A glutamate on a strand of the target lay at the center of this site, its backbone and side chain both within reach of the antibody's CDR-H3. The target was the NTR domain of human WAP, Kazal, immunoglobulin, Kunitz and NTR domain-containing protein 2.

Target sequence: CRACKPRQKLVTSFCRSDFVILGRVSELTEEPDSGRALVTVDEVLKDEKMGLKFLGQEPLEVTLLHVDWACPCPNVTVSEMPLIIMGEVDGGMAMLRPDSFVGASSARRVRKLREVMHKKTC

Starting antibody Fv: VH: QVQLQESGAGLVKPSETLSLTCGVAGGSMIIARWSWIRQPPGKGLEWIGEIFVGKYTNYNPSLKSRVTISVDTSKSQFSLKLSSVTAADTAVYYCARTGGPFRPSLGMDYWGQGTLVTVSS VL: DIQMTQSPSILSASVGDRVTITCRASQSVSFFLAWYQQKPGKAPTLVIYDRRKRHSGVPSRFSGTESGTEFTLTISSLQPDDFATYYCQQSFRGPITFGQGTKLEIK

All structures and effects on binding came from computation, not experiment. H: and L: mark the binder's heavy and light chains; target residues, such as that glutamate, E61, have no prefix. Numbering is sequential along each chain.

## Trial 1: H:F52A

Next to the starting design, the H:F52A variant was predicted to bind about equally well. This CDR-H2 ring had only grazed M50 and G51, and alanine made no lasting contact, so there was probably little to lose. The swap was not kept.

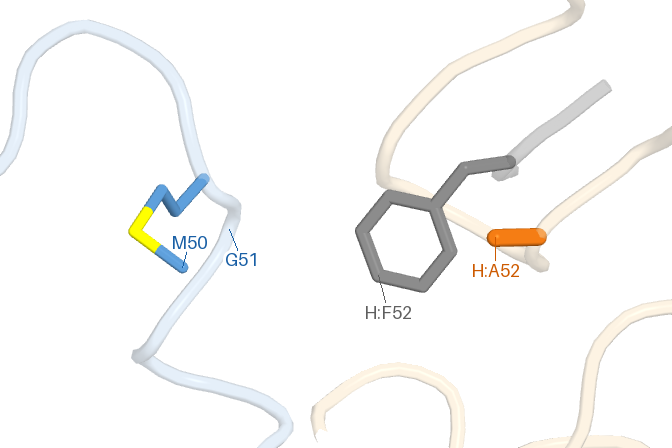
H:F52A beside M50 and G51, with the old side chain gray, the new one orange and target residues blue. Throughout, dashed lines are the polar contacts of just the one model drawn; some don't hold up in repeat predictions, and the text doesn't count them.

## Trial 2: H:K55R/L:F32G

The binder with H:K55R/L:F32G was predicted to underperform the start. H:K55 had rested against M50 and G51, whereas arginine sat near the like-charged K53. In CDR-L1, glycine gave up the ring's contact with M93. Either swap could have been responsible.

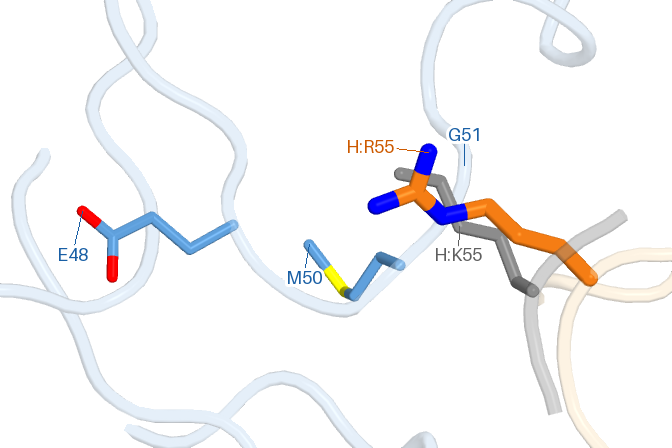
H:K55R with E48, M50 and G51.

## Trial 3: L:R93Y

Carrying L:R93Y, the modelled binder probably bound less readily than the start. The CDR-L3 arginine had brushed L65, and tyrosine found no stable partner. Any cost may have been indirect, since H:K55 lost its packing against G51 and H:P104 against M93.

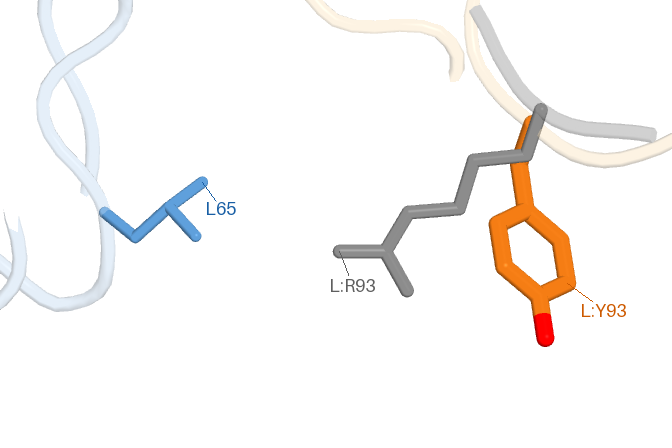
L:R93Y beside L65.

## Trial 4: L:F92L

Compared with the start, the L:F92L variant had about the same predicted binding and was set aside. Phenylalanine had leaned on M93, while the smaller leucine only skimmed M93 and M95. New hydrogen bonds from H:R33 and H:K55 to the target backbone may have compensated.

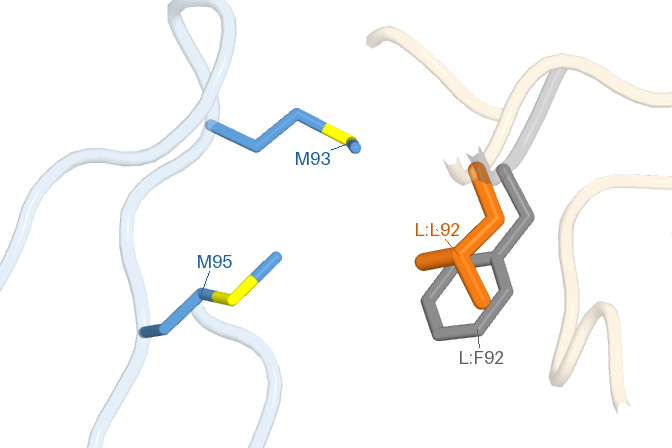
L:F92L with M93 and M95.

## Trial 5: H:G100S

The binder with H:G100S was predicted to outbind the start by a wide margin and became the best design so far. Glycine in CDR-H3 had made no lasting contact; serine hydrogen-bonded to E58. A small hydroxyl suits a carboxylate partner, and serine may also have steadied the loop. Elsewhere, H:R33 and H:F52 replaced H:Y56 against G92.

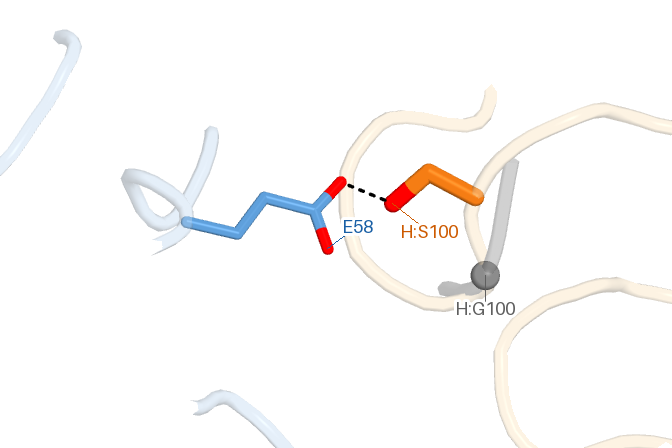
H:G100S beside E58.

## Trial 6: H:K55I/L:F92Q/L:R93F

With H:K55I/L:F92Q/L:R93F added, the binder was expected to bind more readily, and all three were kept. H:K55 by then had no regular partner, but isoleucine settled against M50, G51 and F54. L:F93 traded arginine's salt bridge to D90 for packing on M95. L:Q92 only grazed the target where phenylalanine had covered L65 and M95. Better matching of nonpolar surfaces plausibly helped, though no swap was tested alone.

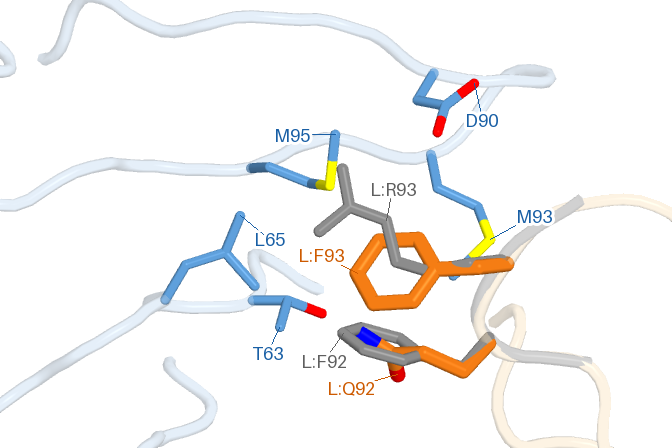
L:F92Q/L:R93F with T63, L65, D90, M93 and M95.

## Trial 7: H:V53L/L:S30G/L:F32N

Next to the best design so far, the H:V53L/L:S30G/L:F32N variant was predicted to bind far worse. Leucine reached G51 and F54, which valine had not, but the pose shifted and H:I55 left M50 and G51. Glycine removed a hydrogen bond to S34, and asparagine kept little of the M93 contact. Crowding in CDR-H2 was one possible cause.

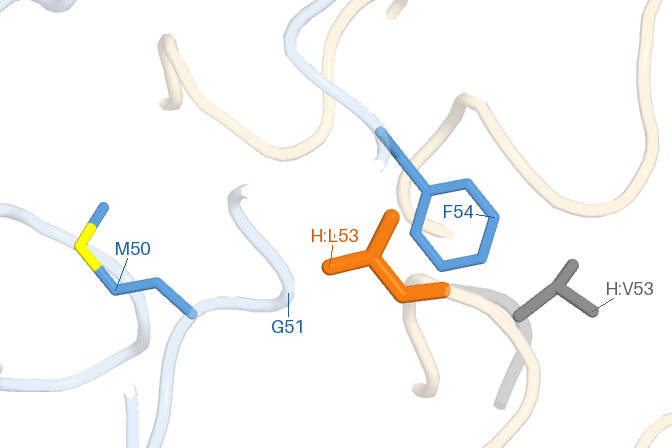
H:V53L with M50, G51 and F54.

## Trial 8: H:M29I/H:I31G/H:I55R

The binder with H:M29I/H:I31G/H:I55R fell far short of the best design so far in predicted binding. Neither H:M29 nor its replacement engaged the target. Glycine lost most of H:I31's contact with F54, and H:R55 abandoned M50, G51 and F54 for a salt bridge with D47. That charge pair apparently could not replace the nonpolar packing.

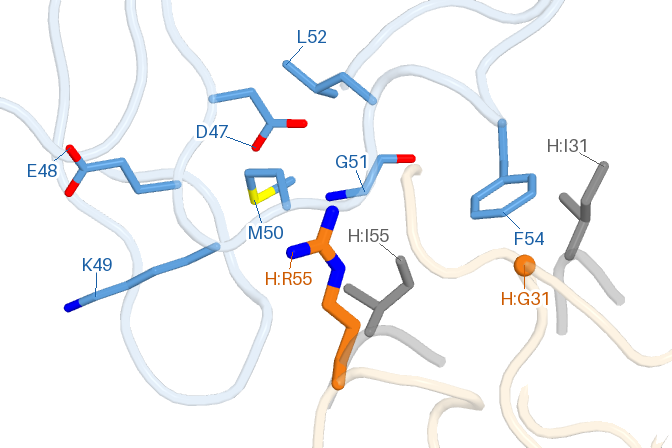
H:I31G/H:I55R with D47, M50, G51 and F54.

## Trial 9: H:R103K/H:S105N

Given H:R103K/H:S105N, the binder was computed to bind far less readily. Lysine preserved the salt bridge to E61, though not the packing on L38. H:S105 had hydrogen-bonded to R36 and E61, which asparagine scarcely touched, suggesting that the larger amide fitted this polar spot poorly.

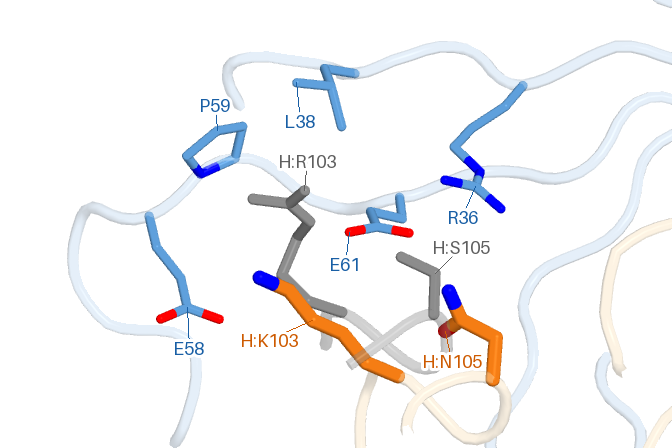
H:R103K/H:S105N with R36, L38 and E61.

## Trial 10: H:R103I/L:S30T

Against the best design so far, the H:R103I/L:S30T variant was predicted to bind about as well and was not kept. Isoleucine lay against E61 without a salt bridge, and threonine lost serine's hydrogen bond to S34. H:S105 gained a backbone hydrogen bond to E61, perhaps offsetting both. This tolerance pointed to H:S105N as the likelier problem in trial 9.

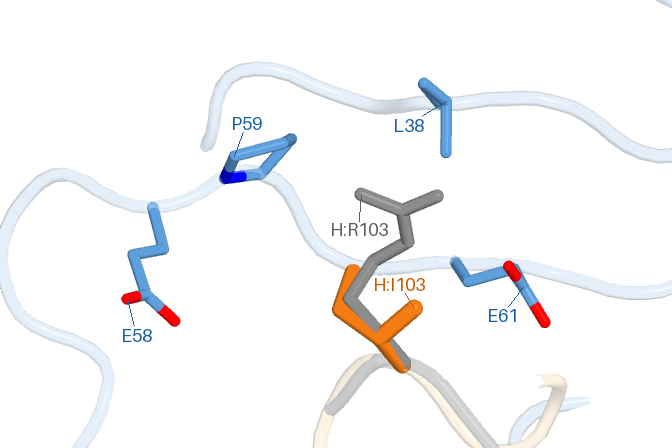
H:R103I with L38, E58, P59 and E61.

## Trial 11: H:S100G/L:R54L

The binder with H:S100G/L:R54L was predicted to underperform the best design so far. Returning to glycine erased the hydrogen bond to E58, while the CDR-L2 position held no contact before or after. Together with trial 5, this implicated the loss of serine.

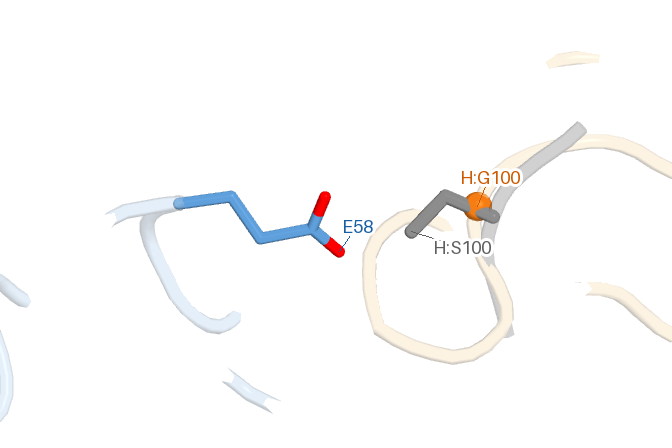
H:S100G beside E58.

## Trial 12: L:S30L/L:F32N

With L:S30L/L:F32N, the binder was expected to bind slightly more readily, and both swaps were carried forward. Leucine replaced the hydrogen bond to S34 with packing. Asparagine only brushed R36 and M93, where the ring had rested on M93. The small gain may have arisen in CDR-H3, which added contacts with P59 and E61, although H:S105 lost its bond to R36.

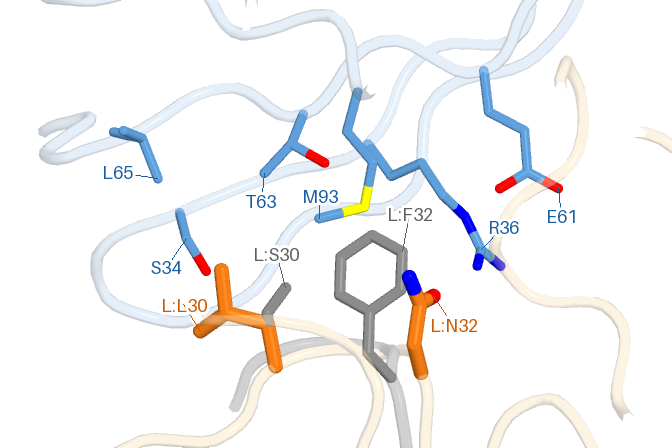
L:S30L/L:F32N with S34, R36, E61 and M93.

## Trial 13: H:Y56T/L:F31D

Next to that new best design, the H:Y56T/L:F31D variant was predicted to bind far worse. L:F31 had spanned T29, E31, G35 and R36; aspartate lost this packing and put a negative charge near E31. Threonine retained little of H:Y56's contact with G92. The light-chain swap seemed the more damaging, but was not isolated.

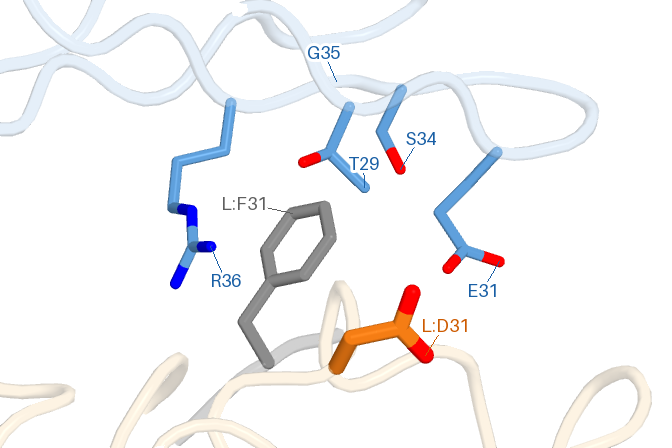
L:F31D with T29, E31, S34, G35 and R36.

## Trial 14: L:R51V

The binder with L:R51V roughly matched the best design so far in predicted binding and was not adopted. Valine lost the CDR-L2 salt bridge to E31, but neighboring L:R52 formed one instead, which likely covered the loss.

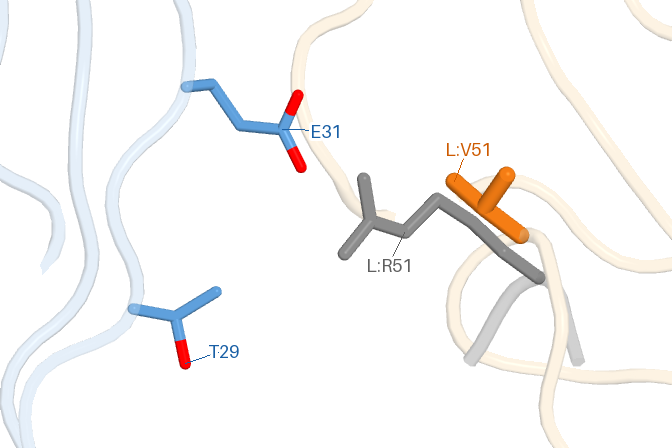
L:R51V beside T29 and E31.

## Trial 15: H:Y56Q/H:F102W/H:P104R

Bearing H:Y56Q/H:F102W/H:P104R, the binder was computed to bind less readily. The new residues hydrogen-bonded to the backbones of K49, M50 and G91, respectively. Glutamine stayed against G92, and tryptophan kept most of phenylalanine's contacts, but arginine lost proline's packing on E61. H:I31 and H:F52 also came off F54, so the added bonds may have come at the expense of fit.

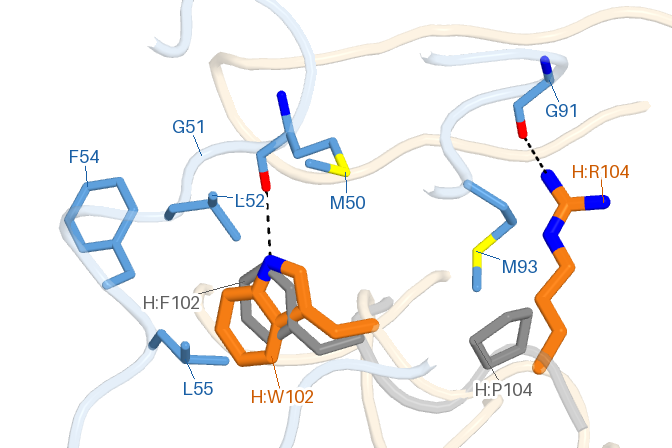
H:F102W/H:P104R with M50, L52, F54, L55, G91 and M93.

## The resulting design

The best design overall came from trial 12. It carried H:K55I/H:G100S/L:S30L/L:F32N/L:F92Q/L:R93F and was predicted to bind far better than the start, with a confidently modelled interface.

Final sequence: VH: QVQLQESGAGLVKPSETLSLTCGVAGGSMIIARWSWIRQPPGKGLEWIGEIFVGIYTNYNPSLKSRVTISVDTSKSQFSLKLSSVTAADTAVYYCARTGSPFRPSLGMDYWGQGTLVTVSS VL: DIQMTQSPSILSASVGDRVTITCRASQSVLFNLAWYQQKPGKAPTLVIYDRRKRHSGVPSRFSGTESGTEFTLTISSLQPDDFATYYCQQSQFGPITFGQGTKLEIK

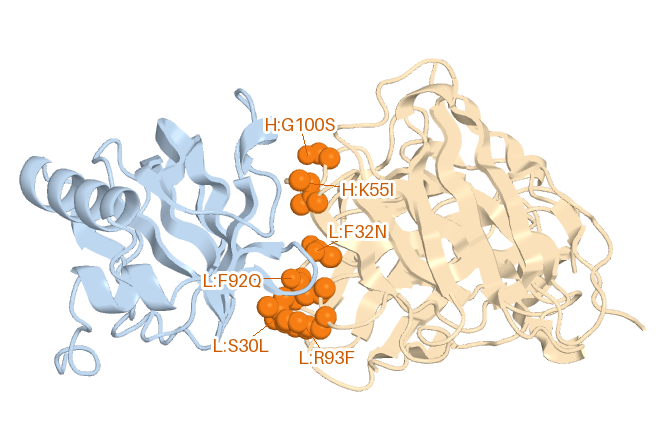
The final complex, with the target pale blue, the binder pale orange and side chains that differ from the start as orange spheres.

## What this target wants

The predictions favored an interface built around CDR-H3. H:F102 sat among L52, F54, L55 and L60 and paired with the E61 backbone, while small hydroxyl side chains at H:100 and H:105 bonded to E58 and E61. Only H:G100S showed a gain on its own.

On the flanks, they favored nonpolar side chains at H:31 and H:55 against F54 and its neighbors, and an aromatic ring at L:31 across T29, E31, G35 and R36. H:52, H:103, L:51 and L:92 tolerated substitution.

The changes to avoid, all inferred from combined swaps, were arginine at H:55, an acid at L:31 beside E31, asparagine at H:105, extra bulk at H:53, H:102 or H:104, and loss of the H:I31 side chain from F54.